# Antibody Fv design against a Clostridium Hpt domain-containing protein

A helical tyrosine was the landmark of the site on this target, an Hpt domain-containing protein from Clostridium. Both chains of the starting antibody Fv gathered around its ring. Every structure and outcome here was computed, and no binding was measured in an experiment.

Target: MTNTIKYNLLNWGCDVETALNRFLNDETLYLECLKMLIDDETFEKLGESIRNNDISLAFDCSHTLKGVISNLEITPMLKIVIEILEPLRRGESQGLSNKYDLLIDSRDILKRIVYSK

Starting design: VH: EVQLQESGPSLVKPSQTLSLTCSVTGDSVTSNLWSWIRKFPGNKLEYMGYILYDGDTGYHPSLKSRISITRDTSKNQYYLQLNSVTTEDTATYYCARGALDYWGQGTSVTVSS VL: DIVLTQSPATLSVTPGDSVSLSCRASQSIRLFLHWYQQKSHESPRLLIKYAIFSESGIPSRFSGSGSGTDFTLSINSVETEDFGMYFCQQVLEDLSTFGGGTKLEIK

In silico complex, binder last:
């Protein structure tokens, strides 16, 4: 993991050290897990479930994403996914499309950081 | 709460080395990312460089030949050293953490004969 | 180098006015822009990360918008404590650059 990637993750507010401790300081594995999150189909499934007003599926997708994002310590994304998950836990689905767009924007930020030169 | 405090000389002669200390409380210099920024007369900001949690550094290309950022983990401090200063290096110097979410108070440094 | 141009250099307003501060990048930086406030005798304060994400504890009257090369910091109903300097910073590169600043002052 390059100094540029480390800088940008920390500058974004990610707790890189806590995540690396969880991965026994294996930076290659951590980076591979970040790439897997970026490509996770659950993002698209969440978007579809929100558009279809499928509260049960939207909750399951957001809960799955929260678990992965939390383990990788991507704190800016974690904040957004919690703001999606908690209304769904209460059976509420209004206004989630805007929060989903923010979540996708945050994934694009992560992708730009991870694949930066 | 995280706090940063700059210390060092307020006056340095041209051609000398400027040395500043950032003292950190509420966090460890072996975590996160630690930066030096300066503000010139006229309110222009320049990002000078950083030291990462693992001790690796990055420096602004225009300063790369003259700058050094180091740390002392036992004192929980990190340092700026700027060699061969000129009057163009007169500025307020800040230390800052991470996403620049915590800043020191700043220390004014004048380079003059 | 990525150059950030802030305009106007000075903006004079009455409390209660709504204002917009501009930051233009010399090349696309996508969302990789932060906004800072610096009041007299204070250190800079982070307001907005990645063009649109408000920092914790920042009043809701502050908002960011834009992407690519054109960015805006909006202050809805300026308060007396808002006067001071405002800076943008590109964070696309780890050795980032700042804009020249906009001074927000009382009319």
């Amino acid at each position: 993991m390059t100094n540029t990637i480390k800088y940008n993750l920390l500058n974004w507010g990610c707790d890189v050290e806590t995540a690396l401790n969880r991965f026994l300081n294996d930076e290659t594995l951590y980076l591979e897990c970040l790439k897997m999150l970026i490509d996770d189909e659950t993002f698209e499934k969440l978007g579809e479930s929100i558009r279809n007003n499928d509260i049960s599926l939207a909750f399951d997708c957001s809960h799955t994403l929260k678990g992965v994002i939390s383990n990788l310590e991507i704190t800016p994304m974690l904040k957004i996914v919690i703001e999606i998950l908690e209304p769904l836990r209460r059976g509420e689905s209004q206004g989630l499309s805007n929060k989903y767009d923010l979540l996708i924007d945050s994934r694009d930020i992560l992708k730009r950081i991870v694949y930066s030169k | 709460e995280v706090q940063l405090q700059e210390s060092g000389p307020s006056l340095v002669k041209p051609s000398q080395t400027l040395s500043l200390t950032c003292s950190v409380t509420g966090d460890s210099v072996t975590s996160n990312l630690w930066s030096w920024i300066r503000k010139f007369p006229g309110n222009k900001l320049e990002y000078m460089g950083y030291i990462l949690y693992d001790g690796d550094t990055g420096y602004h290309p225009s300063l790369k030949s003259r700058i050094s950022i180091t740390r002392d983990t036992s004192k929980n401090q990190y340092y700026l050293q700027l060699n061969s200063v000129t009057t163009e290096d007169t500025a307020t110097y800040y230390c800052a953490r991470g996403a620049l979410d915590y800043w020191g108070q700043g220390t004014s440094v004048t380079v003059s004969s | 180098d990525i150059v950030l141009t802030q305009s106007p250099a000075t903006l004079s307003v009455t409390p209660g006015d709504s204002v917009s501060l501009s930051c233009r990048a010399s090349q696309s930086i996508r969302l990789f822009l932060h906004w800072y406030q610096q009041k007299s005798h204070e250190s800079p304060r982070l307001l907005i990360k990645y063009a649109i994400f408000s920092e914790s504890g920042i009043p809701s009257r502050f908002s960011g918008s834009g992407s690519g090369t054109d960015f805006t910091l909006s202050i809805n109903s300026v308060e007396t404590e808002d006067f001071g300097m405002y800076f943008c910073q590109q964070v696309l590169e780890d050795l980032s650059t700042f804009g020249g600043g906009t001074k927000l002052e009382i009319k």

Numbering runs sequentially along each chain. Antibody residues are labelled heavy or light, and all others belong to the target.

At the start, that tyrosine, Y7, lay against heavy L33, Y47, Y50 and L52 and light D94. The heavy chain also reached K6, L10 and E17, while the light chain covered W12, I80, L102, I109 and R112. Each trial mutated the working design, meaning the best one so far.

## Trial 1: heavy Y53E and light S96I

Heavy Y53E with light S96I scored far below the starting design. Heavy Y53, in CDR-H2, had rested against K6, L10 and E17, whereas light S96, in CDR-L3, had no stable contact. The variant could not be placed reliably on the target. Losing the ring was a plausible cause, but the mutations were not separated, and both were dropped.

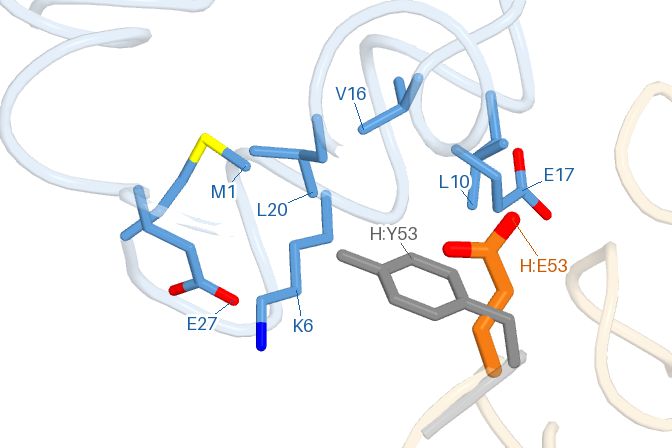
Heavy Y53E overlaid on the earlier pose near K6, L10 and E17, with the old side chain gray, the new one orange and target residues blue. Only one of the repeated predictions is pictured each time, with dashes for its possible hydrogen bonds; some don't hold up in repeat predictions, and the text doesn't count them.

## Trial 2: heavy Y53R

On its own, heavy Y53R also scored far below the starting design. Arginine might have paired with E17, yet no dependable pose emerged. With either charge faring badly here, the spot seemed to suit a neutral ring that could cover L10 between the oppositely charged K6 and E17. The tyrosine stayed.

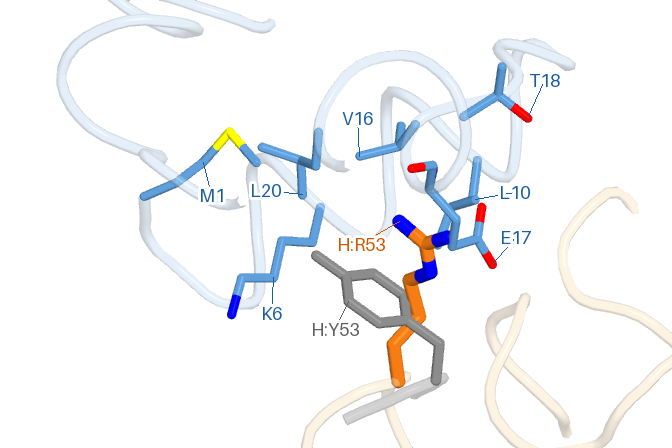
Heavy Y53R overlaid on the earlier pose beside K6, L10 and E17.

## Trial 3: heavy L52Y and light F53L

Combining heavy L52Y and light F53L left the design about level with the start. The antibody, however, took a different pose. In CDR-H2, heavy L52 had contacted N3, K6 and Y7, but the tyrosine only grazed S70. In CDR-L2, light F53 had covered I80 and L102, but the leucine met F23, D26 and L29. The tie therefore said little about either side chain at the original site, and neither was kept.

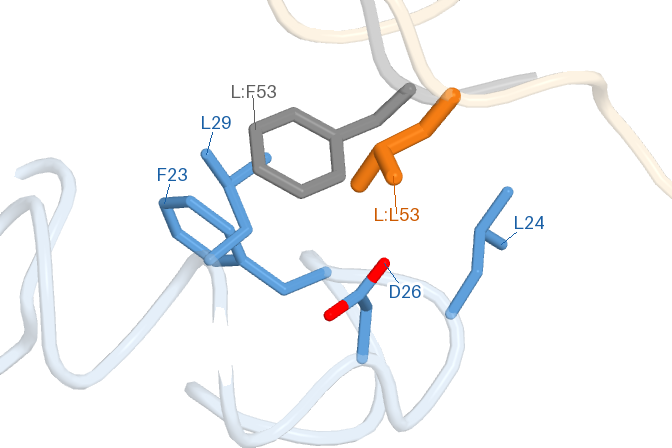
Light F53L near F23, D26 and L29, with the old binder overlaid on the new pose.

## Trial 4: light D94E

Light D94E, in CDR-L3, scored above the starting design. Glutamate preserved the aspartate's packing and backbone hydrogen bond with Y7 and added a hydrogen bond to T4, probably because its extra methylene extended its reach.

Elsewhere, heavy D56 gained a hydrogen bond to N3, and heavy D54 no longer sat near the similarly charged E27. Less favorably, light F32 lost I113, and light R30 came close to another positive side chain, R112. This variant became the working design.

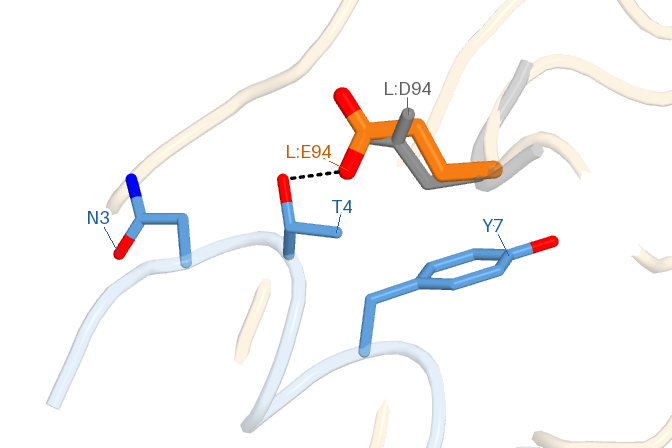
Light D94E beside N3, T4 and Y7.

## Trial 5: light R30E and light S54R

Light R30E together with light S54R scored far above the working design. In CDR-L1, the arginine facing R112 gave way to a glutamate that packed against it and formed a salt bridge. Light F32 also regained I113. Light position 54, in CDR-L2, made no lasting contact before or after. Turning repulsion into attraction was the likelier explanation, although this trial could not divide the credit. Both mutations were carried forward.

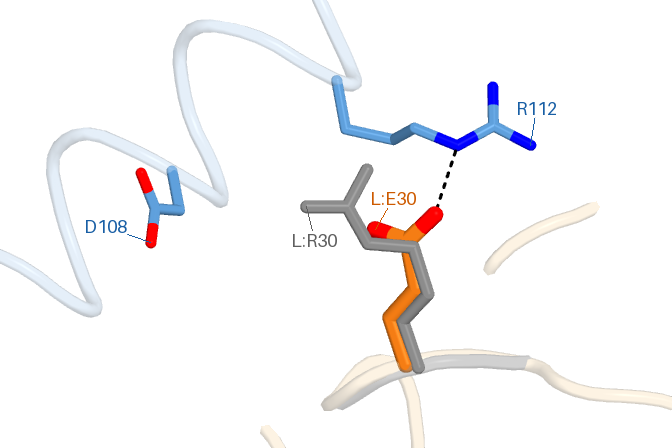
Light R30E with D108 and R112.

## Trial 6: heavy L33F and light V91I

The pairing of heavy L33F and light V91I scored below the working design. In CDR-H1, phenylalanine retained the leucine's contacts with Y7 and L10 and added N11. Light position 91, in CDR-L3, merely brushed N8 and N11 with either side chain. Heavy L52 gained Y7, but heavy Y47 lost it, and heavy L52 and Y53 both left K6. The added bulk may have displaced these neighbors. Neither mutation was retained.

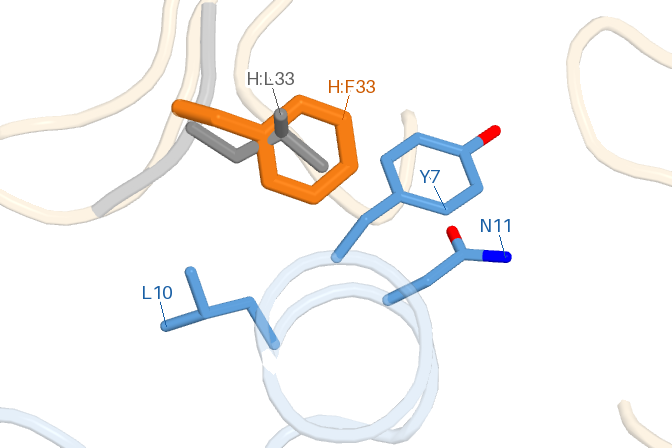
Heavy L33F beside Y7, L10 and N11.

## Trial 7: light E30R and light I52Y

With light E30R and light I52Y, the variant fell far below the working design. The restored arginine replaced the salt bridge to R112 with like charges side by side, and light F32 again lost I113. In CDR-L2, tyrosine kept the isoleucine's contact with L102 and added packing and a hydrogen bond with D105. Repulsion at R112 probably outweighed any benefit from that bond, and both mutations were discarded.

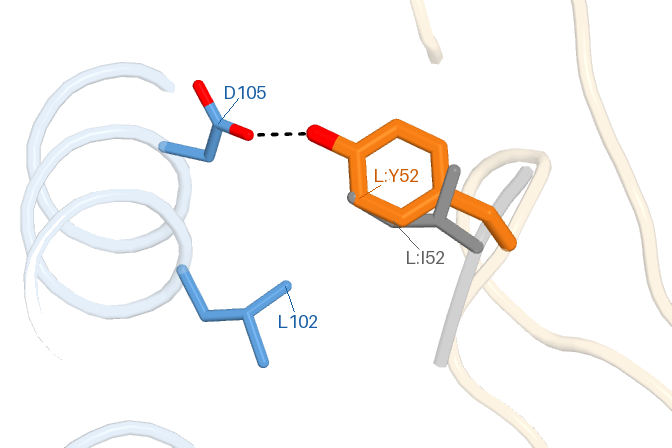
Light I52Y with L102 and D105.

## Trial 8: light F53T

Light F53T alone scored far below the working design. The phenylalanine had spanned I80, L102 and I109, while threonine held no consistent contact. A short, polar side chain apparently could not cover this hydrophobic patch, so phenylalanine remained.

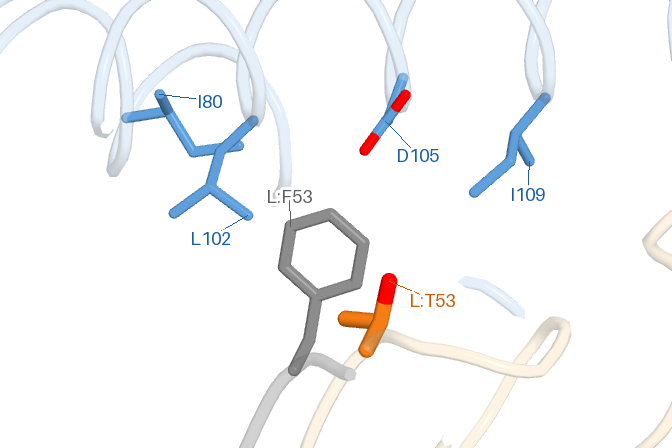
Light F53T near I80, L102 and I109.

## Trial 9: heavy L33I and light I52Y

A variant carrying heavy L33I and light I52Y scored below the working design. Isoleucine met Y7 and L10 just as leucine had, and the tyrosine again added its hydrogen bond to D105 while keeping L102. These contacts did not explain the decline, which could have come from either mutation. Both were dropped.

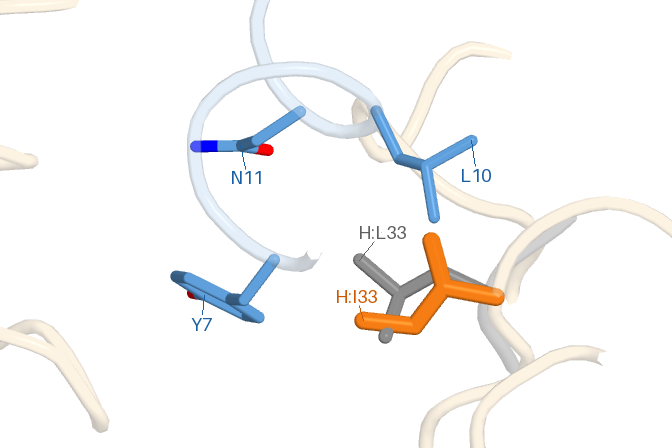
Heavy L33I beside Y7, L10 and N11.

## Trial 10: heavy Y53E and light F32I

Heavy Y53E, now paired with light F32I, landed far below the working design. The glutamate formed a salt bridge with K6 but gave up the tyrosine's packing on K6, L10 and E17. Heavy N32 also lost its backbone hydrogen bond to E17. In CDR-L1, isoleucine kept only I109, where light F32 had also reached R112 and I113. The new charge pair seemed a poor trade for the surface both rings had covered, and the rings stayed.

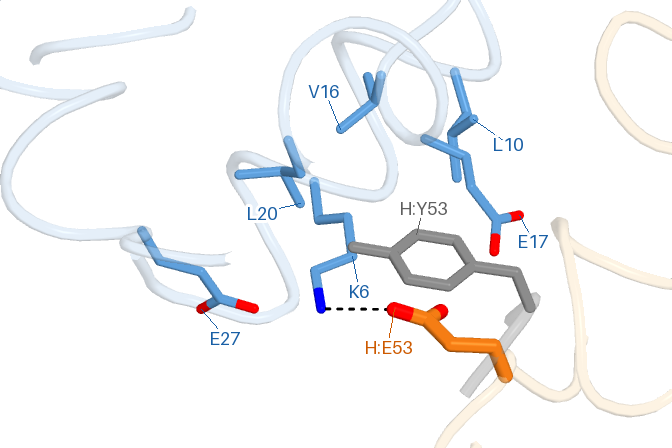
Heavy Y53E near K6, L10 and E17.

## Trial 11: light V91E

Light V91E scored below the working design. Valine had only skimmed N8 and N11, whereas glutamate hydrogen-bonded to Y7 and N11. Meanwhile, light E94 lost its packing on Y7, and heavy Y53 lost K6. Those losses, or the cost of stripping water from a charged group, may have exceeded the value of the new bonds. Valine was retained.

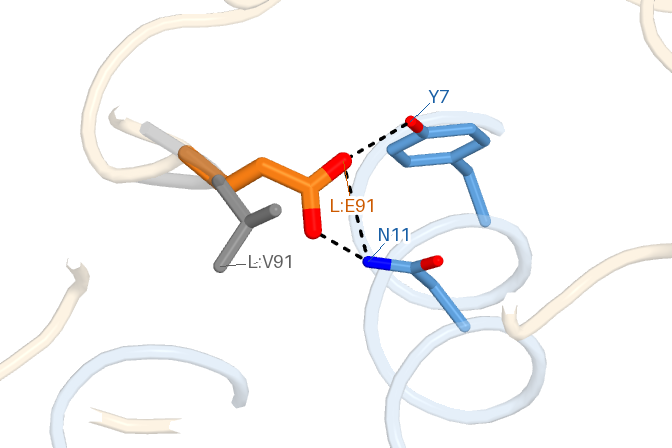
Light V91E with Y7 and N11.

## Trial 12: heavy A99G and heavy D101E

Heavy A99G and heavy D101E, both in CDR-H3, lifted the variant above the working design. The alanine had packed against N11, while glycine made only glancing contact with L10 and N11. Heavy position 101 had no persistent contact in either form. Nearby, heavy L33 picked up N11, and heavy L52 picked up Y7. Removing the methyl group may have let these neighbors settle closer, though neither mutation was tested alone. Both joined the working design.

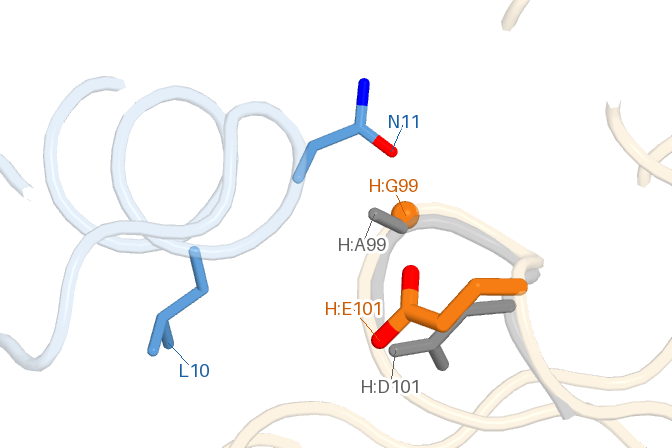
Heavy A99G and heavy D101E, shown with L10 and N11.

## Trial 13: light E30W

Changing only light E30W sent the design far below the working design. Tryptophan still packed against R112 but could not form the salt bridge. Heavy Y53 gained V16, while light L31 lost I109, light I52 lost L102 and light E94 lost its packing on T4. Together with the arginine variants, this suggested that R112 favored a negative partner over mere bulk. Glutamate stayed.

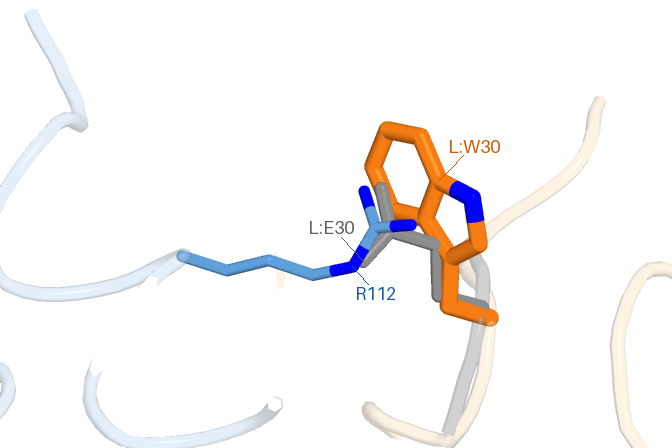
Light E30W beside R112.

## Trial 14: light K49R and light F53Y

Light K49R plus light F53Y scored about even with the working design. The framework lysine had hydrogen-bonded to the backbone of N11 and W12, and arginine kept only the N11 bond. Tyrosine preserved the ring's packing on I80 and L102, reached I109, and hydrogen-bonded to the backbone of L102 and S106. Light E94 lost its packing on T4. Gains and losses may have cancelled, and neither mutation was adopted.

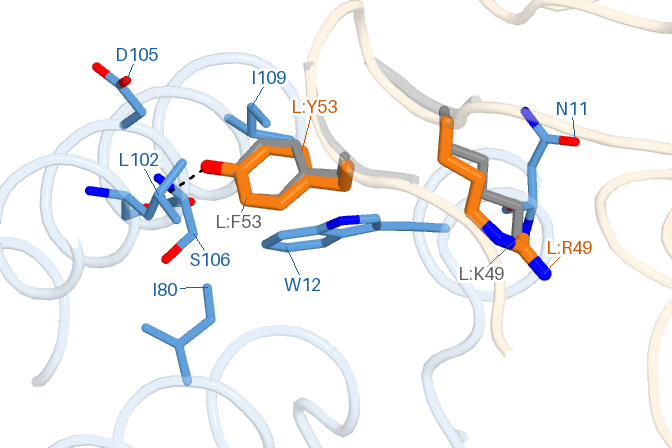
Light F53Y and light K49R with N11, W12, I80, L102, S106 and I109.

## Trial 15: heavy T30N

Heavy T30N, in CDR-H1, scored neither clearly above nor below the working design. Both small polar side chains only grazed E17, which fitted a peripheral role. Threonine was left in place.

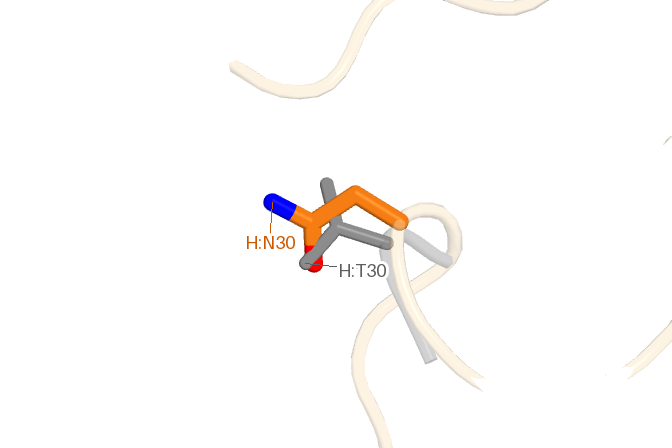
Heavy T30N, with no target residue close enough to be drawn.

## The final design

The best design came from trial 12 and scored far above the start, with a confidently predicted interface. It carried heavy A99G and D101E and light R30E, S54R and D94E.

Final design: VH: EVQLQESGPSLVKPSQTLSLTCSVTGDSVTSNLWSWIRKFPGNKLEYMGYILYDGDTGYHPSLKSRISITRDTSKNQYYLQLNSVTTEDTATYYCARGGLEYWGQGTSVTVSS VL: DIVLTQSPATLSVTPGDSVSLSCRASQSIELFLHWYQQKSHESPRLLIKYAIFRESGIPSRFSGSGSGTDFTLSINSVETEDFGMYFCQQVLEELSTFGGGTKLEIK

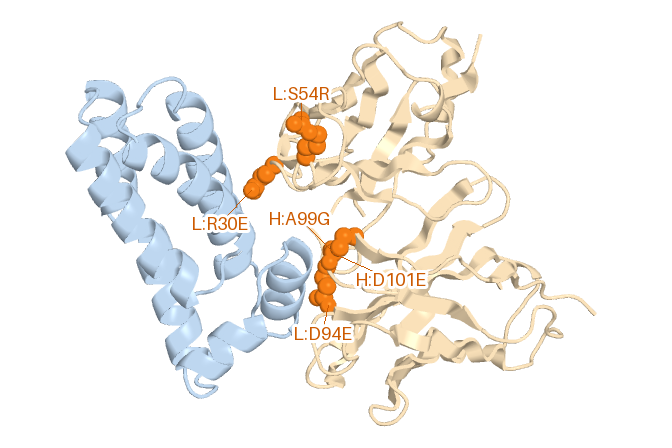
The final complex, with the target pale blue, the binder pale orange and side chains that differ from the start as orange spheres.

## What the predictions favored at this target

Around Y7, the predictions favored hydrophobic packing from heavy L33, Y47, Y50 and L52, with glutamate at light 94 long enough to reach T4. Aromatic side chains suited heavy 53 over L10 and E17, light 53 over I80 and L102, and probably light 32 over I109, R112 and I113. R112 called for an acidic partner at light 30. Leaving room near N11 with glycine at heavy 99 also appeared helpful, though it was tested only alongside heavy D101E.

The changes to avoid were a charge at heavy 53, arginine or tryptophan at light 30, threonine at light 53 and glutamate at light 91. New hydrogen bonds or salt bridges did not reliably improve predicted binding, especially when existing packing was lost.